# A nanobody on the strands of an SRPBCC domain

Our starting design was a nanobody directed at an SRPBCC domain-containing protein from yeast.

Starting design: QVQLVESGGGLVQAGGSLRLSCAASGSNPSFAFMGWYRQAPGKQRELVAVIDSNGKTFYADSVEGRSTISSDNAKNTVYLQLSSLKPEDTAVYYCNAQREPHATDDDHNSYWGQGTQVTVSS

Target: MPTITAEIIINGKPEKVREHFLKLENHSNWNPFFTKVSMYKKKDATATEVQPGDRLEIEMKPEGWSSSTMMYPRVLANTVTEFVWKGDLIFSWIFSGTHSFVFMPQANDEGKIAYTRLVQSETFSGVLVPLLTWMGLFSSTEKSFHALNEALKEQVEQLE

Modelled complex:
Amino acid sequence: MPTITAEIIINGKPEKVREHFLKLENHSNWNPFFTKVSMYKKKDATATEVQPGDRLEIEMKPEGWSSSTMMYPRVLANTVTEFVWKGDLIFSWIFSGTHSFVFMPQANDEGKIAYTRLVQSETFSGVLVPLLTWMGLFSSTEKSFHALNEALKEQVEQLE
Amino acid sequence: QVQLVESGGGLVQAGGSLRLSCAASGSNPSFAFMGWYRQAPGKQRELVAVIDSNGKTFYADSVEGRSTISSDNAKNTVYLQLSSLKPEDTAVYYCNAQREPHATDDDHNSYWGQGTQVTVSS
């Protein structure tokens, strides 16, 4: 199962980076990869935060593609250290992607937690992976991850 | 598959010390770091200390100088020594193990224990 990973160091504490990312409706303002992010279906209607089991509505525009695509991934984890979702094309055996954001604490020269090592990754599986790889899935995805990471860095750092 | 079991919590007087332990069992995953978080009533869970796979340690400002994290890799165990405890350190302390977010077939990269209560009386 192929995996694509991109990371960046952000001058902001992990809780600040995560808090900014989880303002789902704001993604359309800054995120070049996910041009719309919203709650699609809540597992618990009374919950105020995204929870495992929730489904998101995401408009995705990969780098180099002429049009966007809608997906409705299911959230697998939302903790202080990670945000993870999984999206399938029809069924997971056809095509599936598990997308993760890990907010790793990083110390400054004084040993204090002042930075975030943001690691964005996705693991792909299913029978369509070879075809989509041949069509440029890996290169387009990697570029999109870097663009998202840079944009999030700029968002967080302009607030510090 | 991975289970984290915390121990060492309890009731302690202000100014005292406590040593928390977290043992990881189950499958043999690679973790990027292990660490401790805490959650007081009505507050969000906050980082206390982490130790990475190279043994490098990171501490939150709230516990700097009053805590020491260490690991015993042979036993897959992480320890948190808390000293000069204050009533505001009262919280449930959670062990965390964070896998590198790459090529796995698992549904998540983060593992959490059930928590151990630390209560600091004045």
């Amino acid at each position: 199962m192929p995996t694509i990973t991109a990371e960046i160091i952000i001058n902001g504490k992990p809780e600040k980076v995560r808090e900014h990312f989880l303002k789902l409706e704001n993604h359309s303002n800054w995120n070049p990869f996910f041009t719309k992010v919203s709650m699609y279906k809540k597992k618990d209607a009374t919950a105020t935060e995204v929870q495992p089991g929730d489904r998101l509505e995401i408009e995705m525009k990969p780098e180099g593609w002429s049009s966007s695509t809608m997906m409705y991934p299911r959230v697998l984890a939302n903790t202080v250290t990670e945000f993870v979702w999984k999206g399938d094309l029809i069924f997971s055996w056809i095509f599936s992607g598990t997308h993760s954001f890990v907010f790793m604490p990083q110390a400054n020269d004084e040993g204090k937690i002042a930075y975030t090592r943001l690691v964005q990754s996705e693991t792909f599986s299913g029978v369509l992976v070879p075809l989509l790889t041949w069509m440029g899935l890996f290169s387009s995805t990697e570029k999109s991850f870097h663009a998202l990471n840079e944009a999030l860095k700029e968002q967080v750092e302009q607030l510090e | 598959q991975v289970q984290l079991v915390e121990s060492g919590g309890g009731l302690v007087q202000a100014g005292g010390s406590l040593r928390l332990s977290c043992a990881a069992s189950g499958s043999n995953p690679s973790f990027a770091f292990m660490g401790w978080y805490r959650q007081a009533p009505g507050k969000q869970r906050e980082l206390v200390a982490v130790i990475d796979s190279n043994g490098k340690t990171f501490y939150a400002d709230s516990v700097e100088g009053r805590s020491t994290i260490s690991s015993d890799n042979a036993k897959n165990t992480v320890y948190l020594q808390l000293s000069s405890l204050k009533p505001e350190d009262t919280a449930v302390y959670y062990c965390n193990a964070q896998r590198e977010p790459h090529a796995t077939d698992d549904d998540h990269n983060s593992y959490w224990g059930q928590g151990t209560q630390v209560t600091v009386s004045s």

Every structure and outcome here came from a prediction model, and real binding may differ. Residues are numbered sequentially along each chain, without an antibody scheme.

The nanobody's CDR3 lay across the target's strands, forming hydrogen bonds to Thr3, Thr81 and Glu82 and a salt bridge to Arg117. CDR1 and CDR2 met the target's Met104, Pro105, Ala107 and Ile113, while the framework covered target Val80 and Thr81. Each mutant was built on the best design so far, the parent, and mutations always refer to the nanobody.

## Across the three CDRs

With Phe58→Leu/Pro101→Asp/Asp107→Glu/Ser110→Pro, the complex was predicted to be far less tight than the parent's. No reliable pose emerged. Pro101 had rested on the target's Val102 and Val119, an unlikely home for a charge, and proline could not replace Ser110's hydroxyl bond to target Thr81. Either might have mattered.

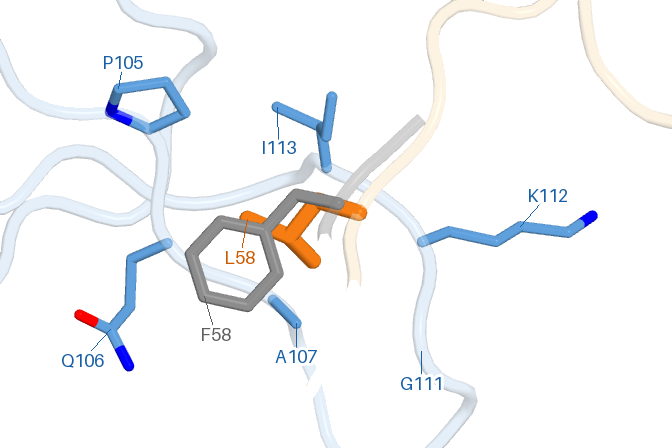
Phe58→Leu near target Pro105, Ala107 and Ile113, with the old side chain gray, the new one orange and target residues blue. Here and below, any dashes link polar atoms that lie close in one sampled model; the description keeps to bonds found in a majority of the models.

Benchmarked against the parent, Phe58→Met ranked higher for predicted binding and became the new parent. In CDR2, phenylalanine had contacted the target's Ala107 and Ile113. Methionine kept both and added Pro105 and Gln106. Perhaps the rigid ring had been an awkward fit here.

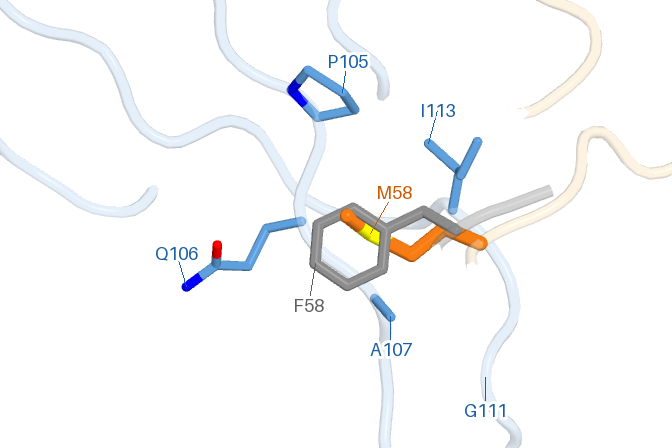
Phe58→Met beside target Pro105, Gln106, Ala107 and Ile113.

For Phe33→Tyr/Ala103→Trp/Asp107→Gly/His108→Arg, predicted affinity improved, and all four were carried forward. Arg108 formed a salt bridge with target Glu82, which histidine had only grazed. In CDR1, Tyr33 added the target's Pro105 to an existing Met104 contact. Gly107 gave up target Leu76, and position 103 had no lasting contact before or after. The salt bridge was an attractive explanation, but no mutant isolated it.

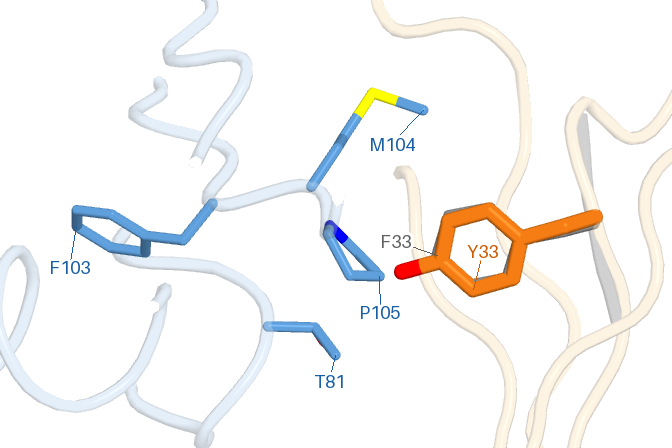
Phe33→Tyr beside target Met104 and Pro105.

## Around the target's Thr81 and Pro105

When we assessed Ser110→Gly, the modelled binder performed much like the parent, which stayed. This CDR3 position lost its hydrogen bond to target Thr81 but kept its backbone bond to Glu82. The binder's Gln98 now bonded to Thr81, and its Tyr59 made backbone bonds to target Gly111 and Ile113, possibly compensating.

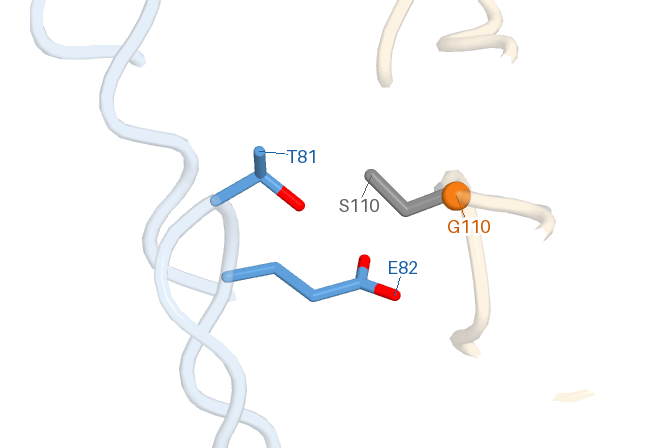
Ser110→Gly beside target Thr81 and Glu82.

The binder with Tyr33→Trp/Tyr59→Phe/Pro101→Ser/Ser110→Leu was expected to bind far less avidly than the parent, and could not be placed with confidence. It put larger side chains at 33 and 110 and a polar one where Pro101 had met the target's Val102, Met104 and Val119. Their effects could not be separated.

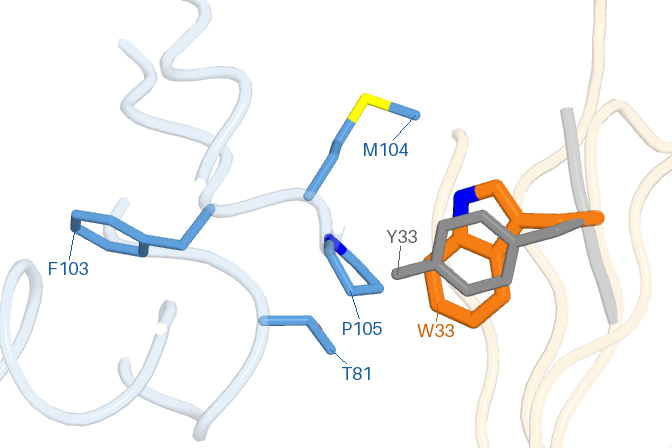
Tyr33→Trp near target Met104 and Pro105, with the mutant laid onto the parent's pose.

With Ala32→Gly/Met58→Gln/Tyr59→Phe/Pro101→Leu, the modelled complex was much weaker than the parent's. Leu101 left the hydrophobic patch and merely brushed target Thr5, suggesting that proline's shape mattered as well as its nonpolar character. Gln58 traded target Pro105 for a hydrogen bond to the Ala107 backbone, while positions 32 and 59 remained marginal. The binder's Asp61 also lost its salt bridge to target Lys13.

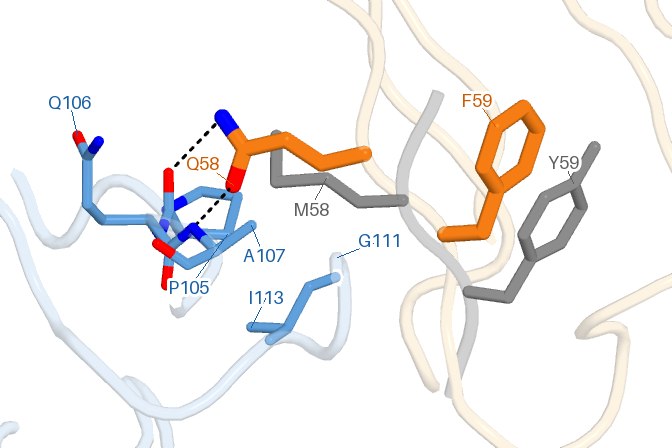
Met58→Gln/Tyr59→Phe near target Pro105, Ala107, Gly111 and Ile113.

## The hydrophobic face at the target's Val102 and Val119

Next to the parent, Tyr59→Asn/Gln98→Trp/His102→Phe/Thr104→Gly ranked far lower for predicted binding. There were new contacts: Asn59 bonded backbone to backbone with target Gly111, Trp98 reached target Met104 and Pro105, and Phe102 moved from target Thr5 to Met104 and Val119. But the binder's Pro101 lost both target valines, and Gly104 lost the hydrogen bond to target Thr123. The new rings may have crowded the proline out.

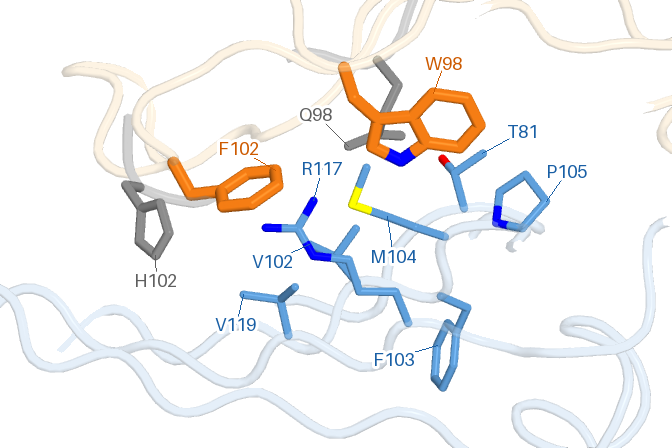
Gln98→Trp/His102→Phe near target Thr81, Val102, Met104, Pro105 and Val119.

For Val50→Ile, predicted affinity was essentially unaltered, so the parent stayed. The extra carbon in CDR2 firmed up a glancing contact with target Pro105, apparently too small a change to matter.

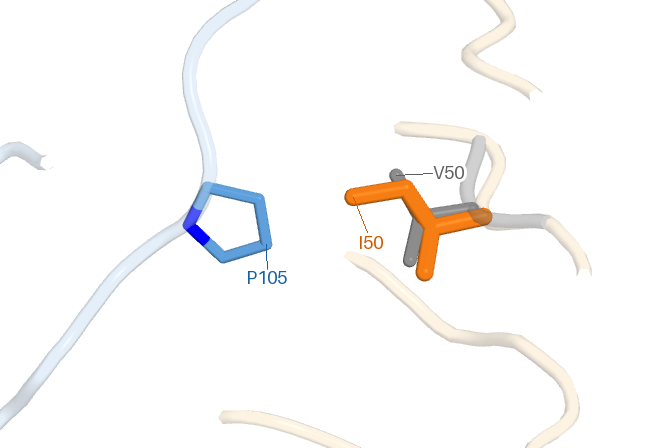
Val50→Ile beside target Pro105.

We then assessed His102→Ala, which performed about like the parent in the model and was not kept. Histidine had leaned on target Thr5, whereas alanine only skimmed Thr3 and Thr5. The binder's Glu100 also came near the like-charged target Glu7, at no evident cost. The histidine ring seemed dispensable.

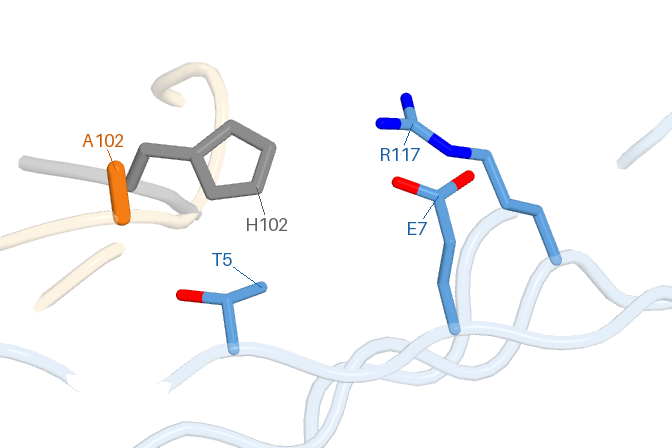
His102→Ala near target Thr5, Glu7 and Arg117.

The binder with Val50→Ala/Gln98→Ile/Thr104→Ile/Ser110→Thr was expected to bind much less avidly than the parent. It adopted a different pose, with Ala50 on target Trp134, Ile98 on target Leu131 and Met135, and Ile104 on target Leu89, Phe95 and Leu132. The original hydrogen bonds from positions 104 and 110 were gone. Swapping polar groups for hydrocarbon may have favored this greasier surface.

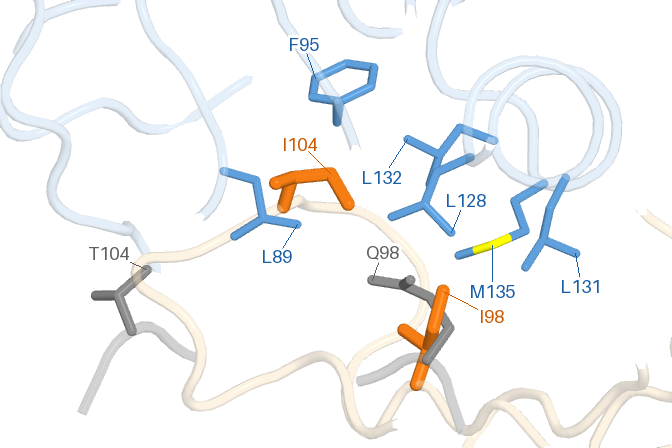
Thr104→Ile/Gln98→Ile near target Leu89, Phe95, Leu131, Leu132 and Met135, with the parent laid onto the new pose.

## CDR3 between the target's Glu82 and Arg117

With Ser110→Lys alone, the complex was predicted to be far less tight than the parent's, and no dependable pose remained. Serine had sat against the target's Thr81 and Glu82, so a positive charge might have looked suitable. Since glycine was tolerated, the likelier problem was a lack of room for lysine, rather than the missing hydroxyl.

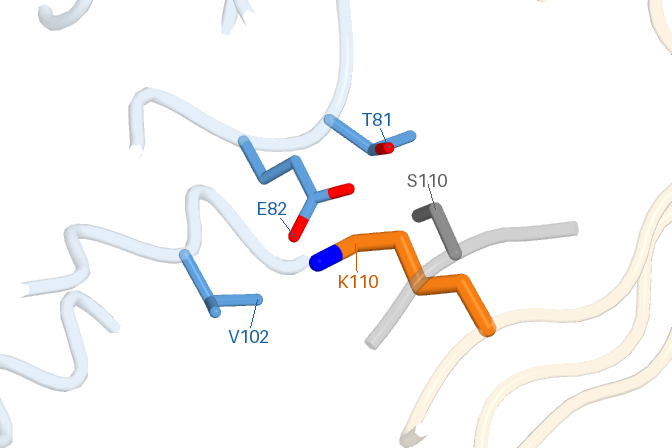
Ser110→Lys near target Thr81, Glu82 and Val102.

Compared with the parent, Gln98→Met ranked about equally for predicted binding and was not adopted. Methionine settled against the target's Thr81, Val102 and Met104, which glutamine had only brushed. Closer nonpolar contact brought no clear gain, and the contacts did not reveal why.

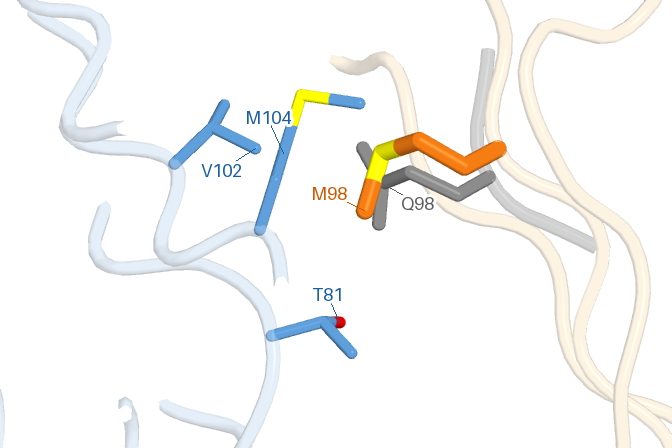
Gln98→Met beside target Thr81, Val102 and Met104.

For Asn96→Ser/Glu100→Thr/Thr104→Ser/Gly107→Val, predicted affinity fell below the parent's. Thr100 lost the salt bridge to target Arg117, Ser104 lost the bond to target Thr123, and Ser96 lost a faint touch on target Thr81. The binder's Asp61 also parted from target Lys13. Gains, including Val107 against target Thr98, apparently did not offset the missing polar links.

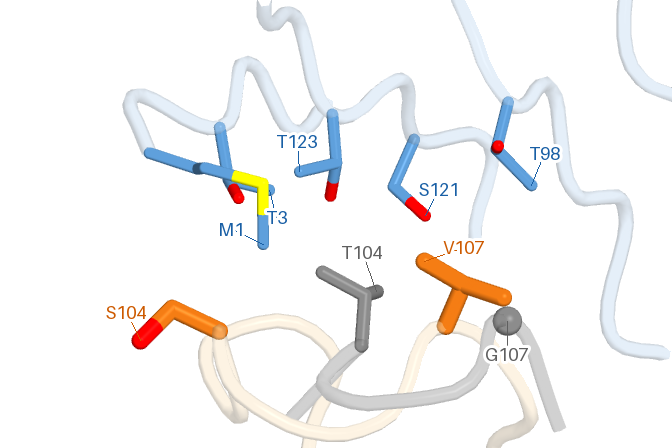
Gly107→Val/Thr104→Ser near target Met1, Thr98, Ser121 and Thr123.

On assessing Tyr33→Trp/Asn96→Ser/Asn109→Lys/Ser110→Pro, we found that it fell far short of the parent in the model, with no credible pose. The binder's Asn109 and Ser110 had both made backbone hydrogen bonds to target Glu82. Proline lacks an amide hydrogen and restricts the backbone, so it may have disturbed that pairing, though the other mutations could have contributed.

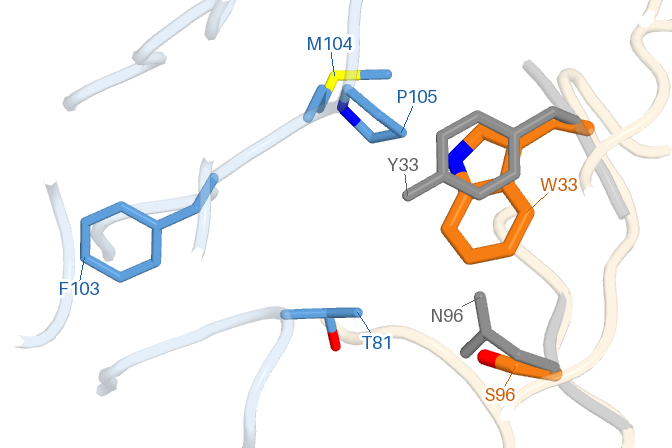
Tyr33→Trp/Asn96→Ser near target Thr81, Met104 and Pro105, with the mutant laid onto the parent's pose.

The binder with Tyr33→Val/Gly107→Val/Arg108→Ser/Asn109→Glu was expected to bind far less avidly than the parent. Val33 no longer reached target Pro105, and Val107 made only light contacts. Ser108 lost the salt bridge to target Glu82, while Glu109 lost the backbone bond and brought a negative charge nearby. Turning this stretch from positive to negative probably suited its acidic neighbor poorly.

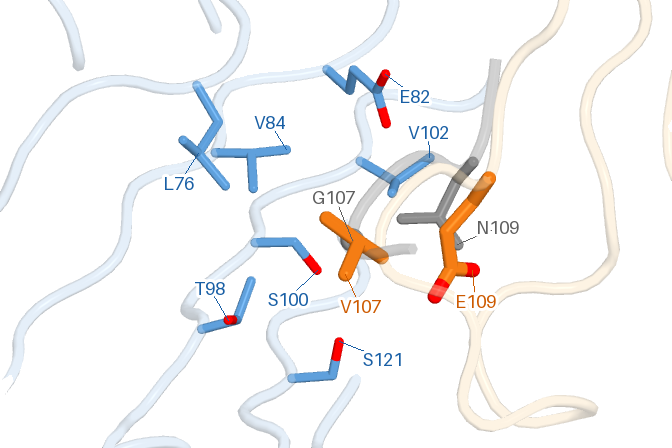
Asn109→Glu/Gly107→Val near target Leu76, Glu82, Val84, Thr98 and Ser121.

With Glu100→Trp, the modelled complex was less tight than the parent's. Tryptophan lay against target Arg117, but the salt bridge was gone, and the binder's Met58 slipped off target Pro105. Together with the threonine mutant, this suggested that position 100 benefited from its negative charge.

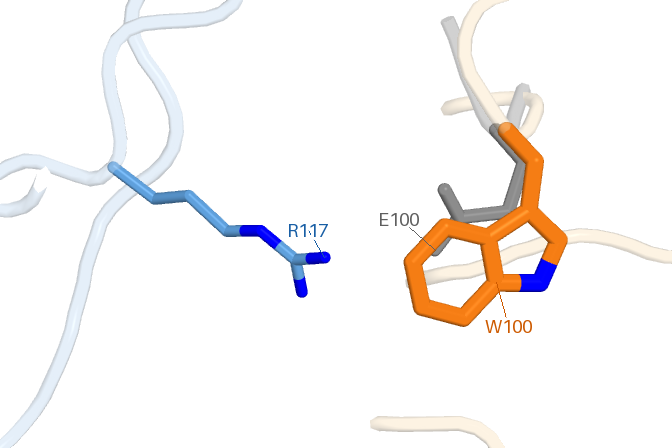
Glu100→Trp beside target Arg117.

## CDR2 and the loop at the target's Ile113

Benchmarked against the parent, Tyr59→Lys ranked about the same for predicted binding, and the parent stayed. Tyrosine had grazed the target's Gly111 and Ile113, and lysine grazed only Ile113. The hydrogen bonds seen here in other mutants used the backbone, which may explain why the side chain mattered little.

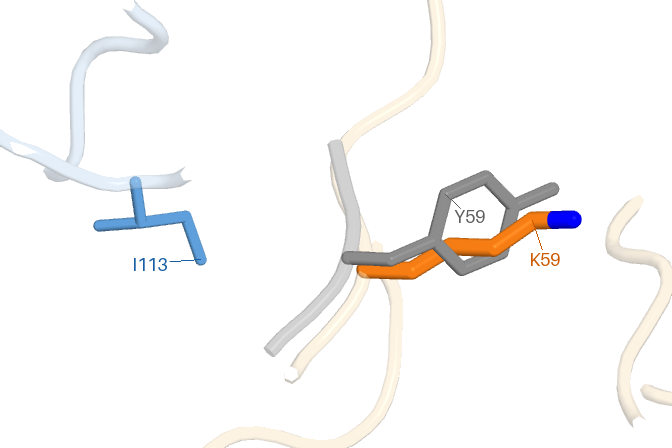
Tyr59→Lys beside target Ile113.

For Met58→Ala, predicted affinity was about unchanged, and methionine was retained. Alanine kept the target's Ala107 and Ile113 but lost Pro105 and Gln106, while the binder's Tyr59 gained backbone bonds to target Gly111 and Ile113. So methionine's earlier advantage may have owed more to removing the phenyl ring than to its extra contacts.

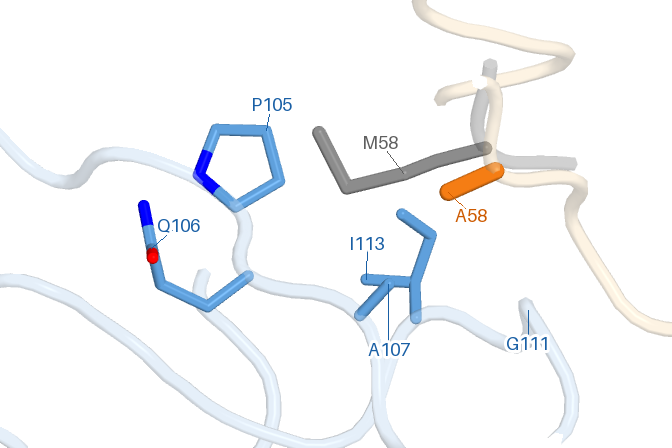
Met58→Ala near target Pro105, Gln106, Ala107 and Ile113.

## The whole interface

The best design carried Phe33→Tyr/Phe58→Met/Ala103→Trp/Asp107→Gly/His108→Arg. Its predicted binding was far better than the starting design's, with moderate confidence in the interface.

Final design: QVQLVESGGGLVQAGGSLRLSCAASGSNPSFAYMGWYRQAPGKQRELVAVIDSNGKTMYADSVEGRSTISSDNAKNTVYLQLSSLKPEDTAVYYCNAQREPHWTDDGRNSYWGQGTQVTVSS

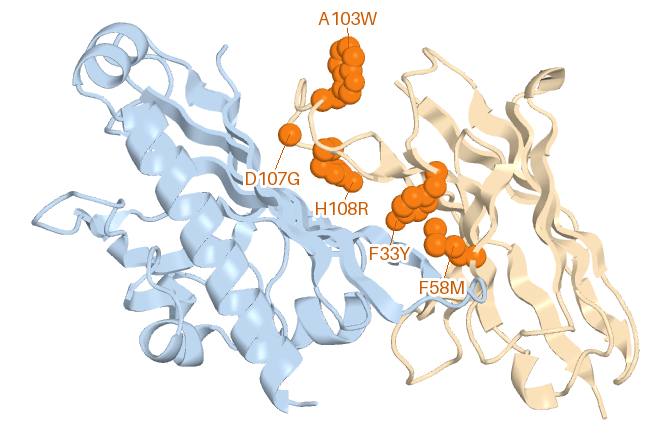
The final complex, with the target pale blue, the binder pale orange and side chains that differ from the start as orange spheres.

So what did this target want? The predictions favored a CDR3 with an acid at 100 facing target Arg117, a small residue at 110, and backbone bonds from 109 and 110 to target Glu82. With less certainty, because they changed only in groups, they favored Pro101 on the target's Val102 and Val119, Thr104 at target Thr123, and Arg108 opposite target Glu82.

Outside CDR3, the preferred design placed Tyr33 on target Met104 and Pro105, with methionine at 58, where alanine did about as well. Its framework supplied Tyr37 and Trp112 against target Val80 and Thr81, Leu47 against target Pro105 and Ile113, and Asp61 and Glu64 opposite target Lys13 and Lys112. None of these framework residues was varied.

The predictions argued against bulk at 110, phenylalanine at 58 and losing the charge at 100, and more tentatively against replacing Pro101 or putting an acid beside target Glu82. Extra hydrophobic contact at 50 or 98 alone offered no clear benefit.